Side-chain substitutions in a minibinder against a bacterial VOC domain-containing protein

The site on this bacterial VOC domain-containing protein is a largely helical surface where alanine, glycine and leucine lie beside asparagine, tyrosine and histidine. A binder must cover the nonpolar groups without leaving their polar neighbours buried and short of hydrogen bonds. All structures and binding effects described here are computed predictions, not laboratory measurements.

Target sequence: MFSHVTVGTDDLQRAGRFYDAVLAPLGLIRRTITPDGGPAALCWVATHAPLPRFYVYSPFNGEAATAGNGGMVAFLAPSKGAVNNAYAGGLAHGGTDEGGPGPRPHYGDGYFGAYLRDPDGNKVHIVHRGDLPH

Starting binder, 79 residues: SEELEELYENTVAMLVNASGLPESEIREIANTFMRLVANGKEKEAVAFAMKKLPDVNPAAFRFIARLFREELEEYRRRQ

A model of the two together, with the target as the first chain:
């Protein structure tokens, strides 16, 4: 479905510490970006698939990054434990709480998720979809 | 239990990265923290961790303490 998703940051190192902590429990690791003359960026991807990729970029137009109101990236977690670990890591590395890990019964039995904001205010969801068939 | 060991090791790795302290020092902090939680002293565990790692968000310690307590209760039920 997605080739990639990108969010903006004003501090690449700070964002990098946050997303390393959130994404590693989800099986996503830093990918080395070959310099291409574009804006400085960080990238994460699964170890055995080339796509999808998640990027954090300095905004291309050179202005301050803003979080889009109503925008949210939801990362798929392989287990409830991974949701817990990602949320704890995010809190420890500059994230803020937007709803602790737990069931979300309104969305279905087995839906288990947490919400954070990254250090730039981008909303992040981490979710285990135990409510869906394999 | 594999769940308790996994939670312990993830907590250690996360705190090393968040603090920059040597892993051996972080393990001593984590061991004391876990002992306090296991003995029903969850508030004392959080206060201890906040004193040792003042730059880490206290909400992280409160959440981790809750996870340890819940996993430990589950482990004890299965024994």
């Amino acid at each position: 479905m997605f080739s990639h998703v990108t969010v903006g940051t004003d501090d690449l190192q700070r964002a990098g510490r946050f997303y390393d902590a959130v994404l590693a429990p989800l099986g996503l690791i830093r990918r080395t970006i070959t310099p291409d003359g574009g804006p400085a960026a960080l990238c994460w991807v699964a170890t055995h698939a080339p796509l999808p990729r998640f990027y954090v970029y300095s905004p291309f137009n050179g202005e301050a990054a803003t979080a889009g109101n109503g925008g949210m990236v939801a990362f798929l977690a392989p287990s409830k434990g991974a949701v817990n670990n990602a949320y704890a890591g995010g809190l420890a590395h500059g994230g803020t709480d937007e709803g602790g890990p737990g069931p979300r019964p309104h969305y279905g039995d087995g839906y288990f998720g947490a919400y954070l904001r990254d250090p730039d205010g981008n909303k992040v969801h981490i979710v285990h979809r135990g409510d869906l068939p394999h | 239990s594999e769940e308790l060991e996994e939670l312990y090791e993830n907590t250690v790795a996360m705190l090393v990265n968040a603090s920059g302290l040597p892993e051996s020092e972080i393990r001593e902090i984590a061991n004391t923290f876990m002992r306090l939680v296991a003995n029903g002293k969850e508030k004392e565990a959080v206060a201890f961790a906040m004193k040792k790692l003042p730059d880490v968000n206290p909400a992280a310690f409160r959440f981790i303490a809750r996870l340890f307590r819940e996993e430990l209760e589950e482990y004890r039920r299965r024994q």

The starting design is the first lead. On its helix 1, N10 rests against target N85, M14 against target A92 and H93, and A18 against target H93. Binder loop residue V56 meets target A92, and helix 4 presents A60, F63 and L67. Mutated positions always belong to the binder.

(1) Changing L to W at position 7, A to Q at position 18 and F to A at position 63 is predicted to destabilize the complex greatly. No reliable binding geometry remains. F63 lies across target N84, Y87, A88 and P101, a span that alanine cannot cover. Losing this ring is a likely cause, although the mutations are not separated.

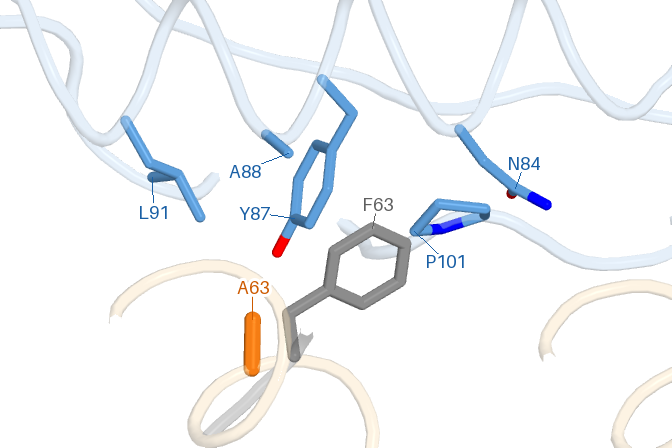
F to A at position 63, with the old side chain gray, the new one orange, and target N84, Y87, A88, L91 and P101 blue. The close-ups each come from a single predicted structure, whose polar contacts are dashed; the discussion ignores those that don't recur across predictions.

(2) A variant with N to L at position 10, N to D at position 17 and L to G at position 67 is predicted to bind far worse. Its placement is uncertain. Leucine removes an amide beside target N85, and aspartate adds charge near target H93. Glycine deletes the side chain touching target N84 and may also loosen helix 4.

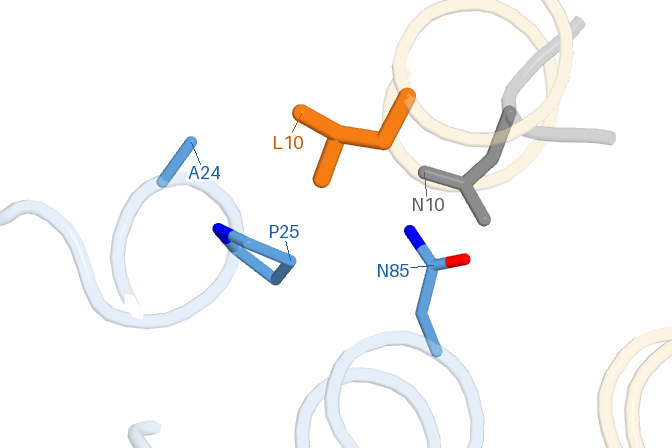
N to L at position 10, with target A24, P25 and N85.

(3) Pairing N to S at position 10 with N to D at position 57 is predicted to destabilize the complex severely. No dependable new contacts can be assigned. Serine may fall short of target N85, while aspartate puts a negative charge in a loop that skims target L91 and G95, where it may lack a partner.

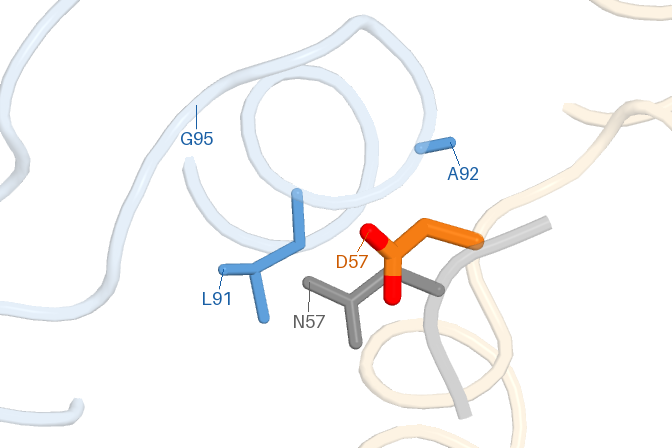
N to D at position 57, with target L91, A92 and G95.

(4) With R to F at position 66 and L to N at position 67, the binder is predicted to bind much worse. It has no well-defined position on the target. R66 makes no lasting contact in the current lead, whereas L67 leans on target N84, so lost leucine packing is a plausible contributor.

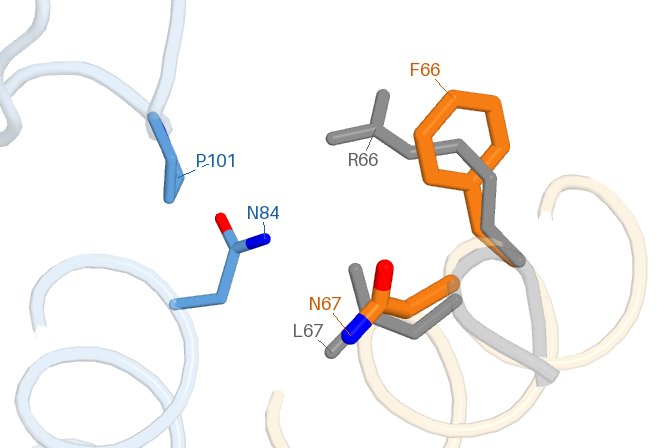
R to F at position 66 and L to N at position 67, with target N84 and P101.

(5) The combination of N to S at position 10 and L to T at position 67 is predicted to destabilize the complex greatly. The docking becomes uncertain. Both side chains shorten, which may withdraw them from target N85 and N84, respectively, and threonine also suits a helix less well than leucine.

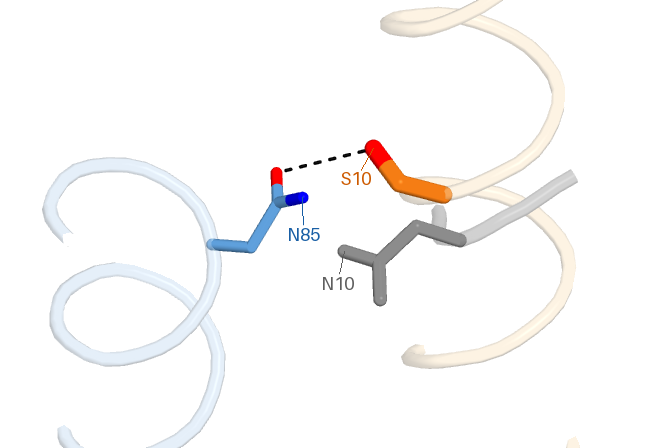
N to S at position 10, with target N85.

(6) Mutating A to N at position 60 and F to L at position 63 gives a variant predicted to bind far worse. It cannot be placed with confidence. A60 fits against target L91 and A92, where a larger, polar amide may be hard to bury, and leucine lacks the broad face of F63.

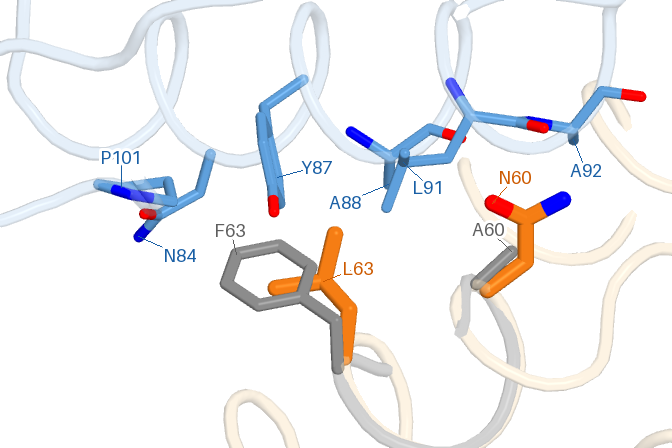
A to N at position 60 and F to L at position 63, overlaid on the earlier pose, with target N84, Y87, A88, L91, A92 and P101.

(7) Together, M to Y at position 14 and I to K at position 64 are predicted to destabilize the complex strongly. No trustworthy interface emerges. A rigid ring may fit target A92 and H93 less readily than flexible methionine, and lysine brings charge to a position that grazes nonpolar target A88.

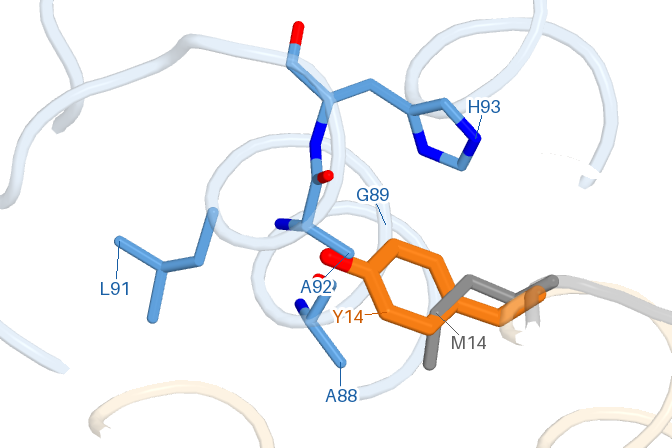
M to Y at position 14, overlaid on the earlier pose, with target A88, G89, L91, A92 and H93.

(8) The variant carrying N to H at position 10 and A to Q at position 18 is predicted to bind about as well as the current lead. H10 keeps the contact with target N85. Q18 still touches target H93, though its backbone no longer hydrogen-bonds to it. Preserved packing may explain the tolerance, and neither mutation is kept.

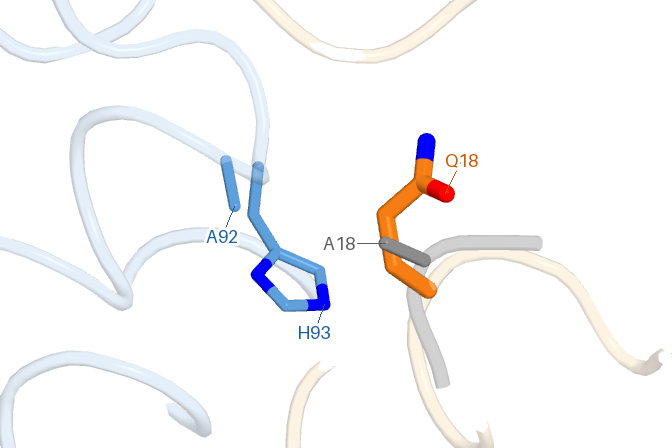
A to Q at position 18, with target A92 and H93.

(9) Changing N to Y at position 17 and A to L at position 60 is predicted to destabilize the complex greatly. The binding geometry is unresolved. Both mutations add bulk, one near target H93 and the other against target L91 and A92, and either could hold the helices off the surface.

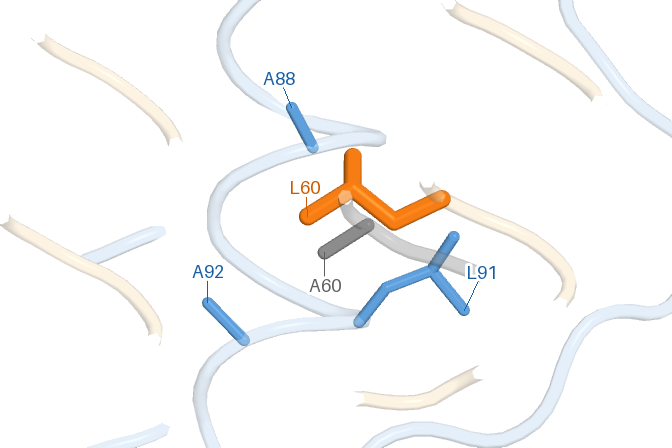
A to L at position 60, with target A88, L91 and A92.

(10) Changing V to I at position 37, A to K at position 59 and F to L at position 61 is predicted to stabilize the complex. Positions 37 and 61 make no persistent target contact before or after, and position 59 still only brushes target L91. Binder N57, however, gains a hydrogen bond to the backbone of target L91, perhaps through repacking within the binder. This variant becomes the current lead.

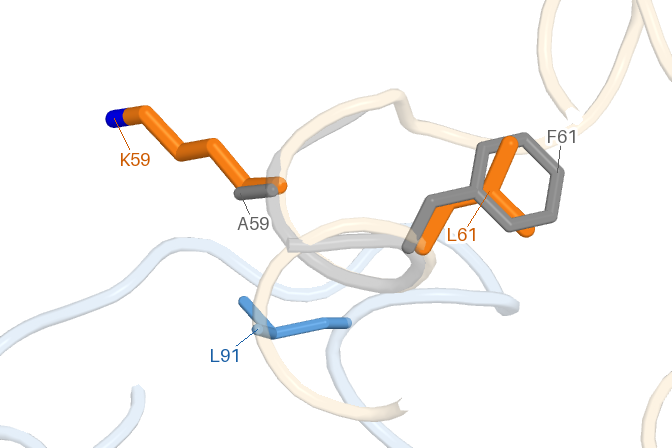
A to K at position 59 and F to L at position 61, with target L91.

(11) With M to N at position 14 and E to S at position 28, the binder is predicted to bind far better. It shifts on the target, and position 14 leaves target A92 and H93 for target N85. Binder N17 now lies against target A21 and hydrogen-bonds to the backbones of target A21 and N85. These bonds may outweigh the packing lost by N10 at target N85 and by A18 at target H93. Position 28 stays off the interface, but its share is not isolated. Both mutations enter the current lead.

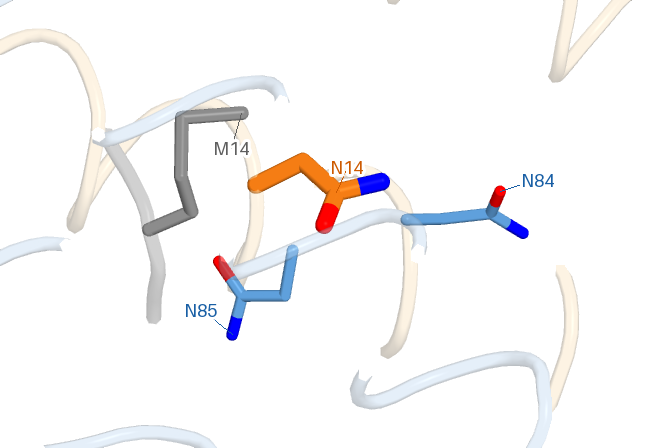
M to N at position 14, with the old binder overlaid on the new pose beside target N84 and N85.

(12) Pairing A to S at position 18 with A to M at position 60 is predicted to destabilize the complex severely. M60 still meets target L91 and A92, while S18 trades a backbone hydrogen bond to target H93 for contact with target A92. The binder shifts, gaining packing at target N85 and H93, but N17 loses both bonds to the target backbone, which probably costs more.

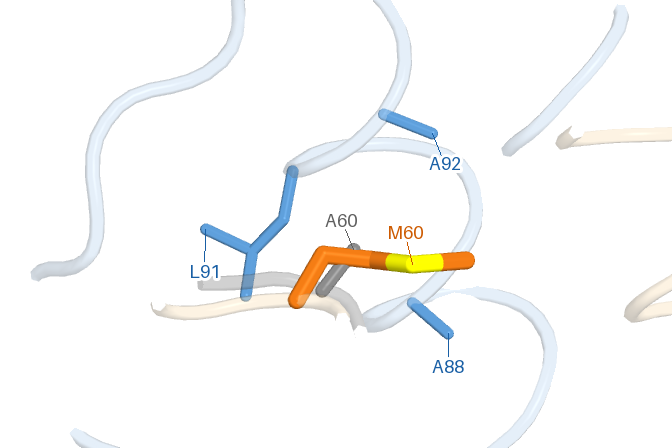
A to M at position 60, with target A88, L91 and A92.

(13) A variant with V to S at position 56 and E to V at position 71 is predicted to bind worse. The faint contacts of these positions with target A92 and N84 disappear, and the binder moves. N17 again loses its bonds to the target backbone. New hydrogen bonds from N10 to the target N85 backbone, and from the N14 backbone to target H93, may partly compensate.

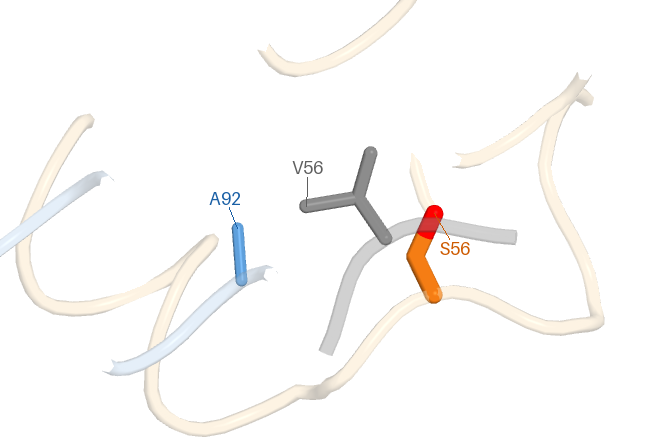
V to S at position 56, with target A92.

(14) Together, N to M at position 14 and E to L at position 25 are predicted to stabilize the complex. The restored methionine covers target N84 as well as N85, although N17 gives up its packing against target N85. The longer side chain may suit the shifted geometry, which suggests that N14 is not needed to maintain it. Position 25 has no lasting target contact but could contribute indirectly. This variant becomes the current lead.

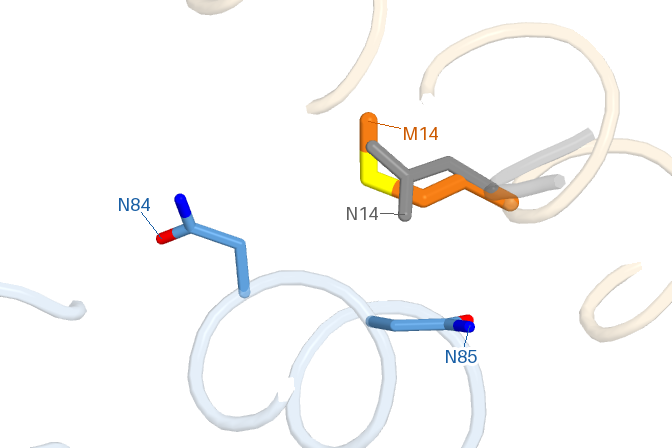
N to M at position 14, with target N84 and N85.

(15) Mutating A to F at position 13 and N to S at position 57 gives a variant predicted to bind much worse. F13, like alanine, only grazes target N85, and S57 keeps the hydrogen bond to the target L91 backbone. N17 even regains packing against target N85. The contacts do not explain this result.

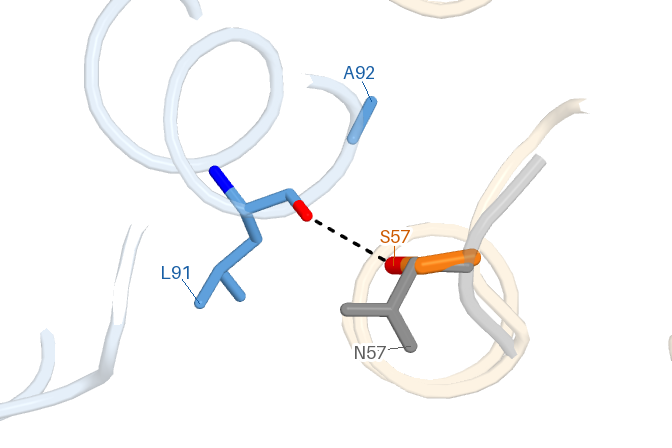
N to S at position 57, with target L91 and A92.

(16) The combination of M to F at position 14 and F to L at position 63 is predicted to destabilize the complex greatly. No credible docking remains. Both original residues touch target N84, so a stiffer side chain on one helix and a smaller one on the other may disrupt a shared patch of packing.

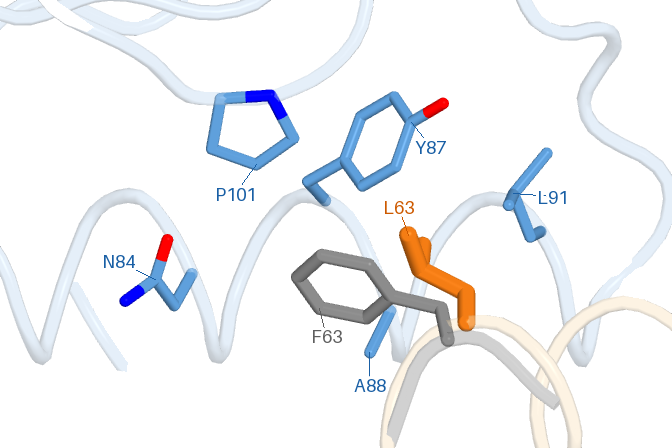
F to L at position 63, with target N84, Y87, A88, L91 and P101.

(17) The variant carrying A to Y at position 18 and L to I at position 67 is predicted to bind far worse. Its orientation is uncertain. Tyrosine may crowd the close approach of the binder backbone to target H93, and isoleucine, which branches nearer the backbone, may not reproduce the fit of leucine against target N84.

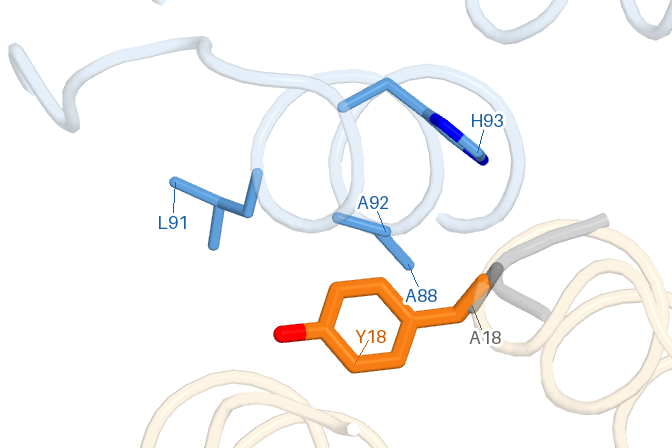
A to Y at position 18, with target A88, L91, A92 and H93.

The best design overall is variant 14, which is predicted to bind far better than the start and has a confidently modelled interface. It carries E to L at position 25, E to S at position 28, V to I at position 37, A to K at position 59 and F to L at position 61. None is a principal contact, so the gain appears to come from how the original interface residues are presented.

Final binder sequence: SEELEELYENTVAMLVNASGLPESLIRSIANTFMRLIANGKEKEAVAFAMKKLPDVNPKALRFIARLFREELEEYRRRQ

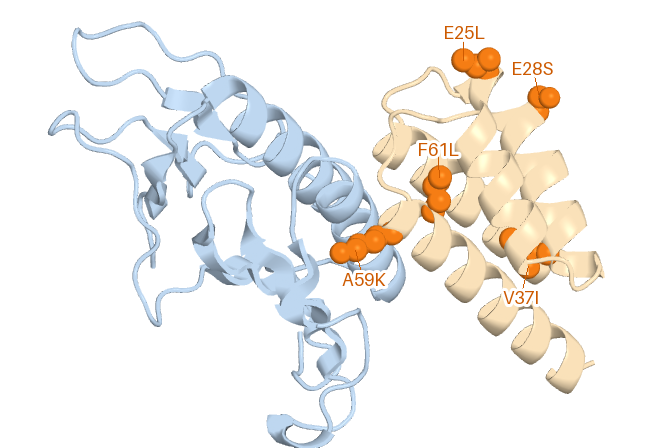
The final complex, with the target pale blue, the binder pale orange, and side chains that differ from the start as orange spheres.

For this target, the predictions favor a nonpolar face on helix 4: aromatic F63 across target N84, Y87, A88 and P101, small A60 against target L91 and A92, and aliphatic I64 and L67 on target A88 and N84, respectively. Flexible M14 extends this packing over target N84 and N85. Around it they favor neutral hydrogen-bonding groups, with N17 reaching the backbones of target A21 and N85, N57 reaching that of target L91, and the binder backbone at positions 17 and 18 engaging target H93.

The predictions disfavor shrinking F63, enlarging A60, replacing L67 or N57, placing an aromatic ring at position 14, and disturbing the N17 hydrogen bonds. Each of these cautions is inferred from variants that carry more than one mutation.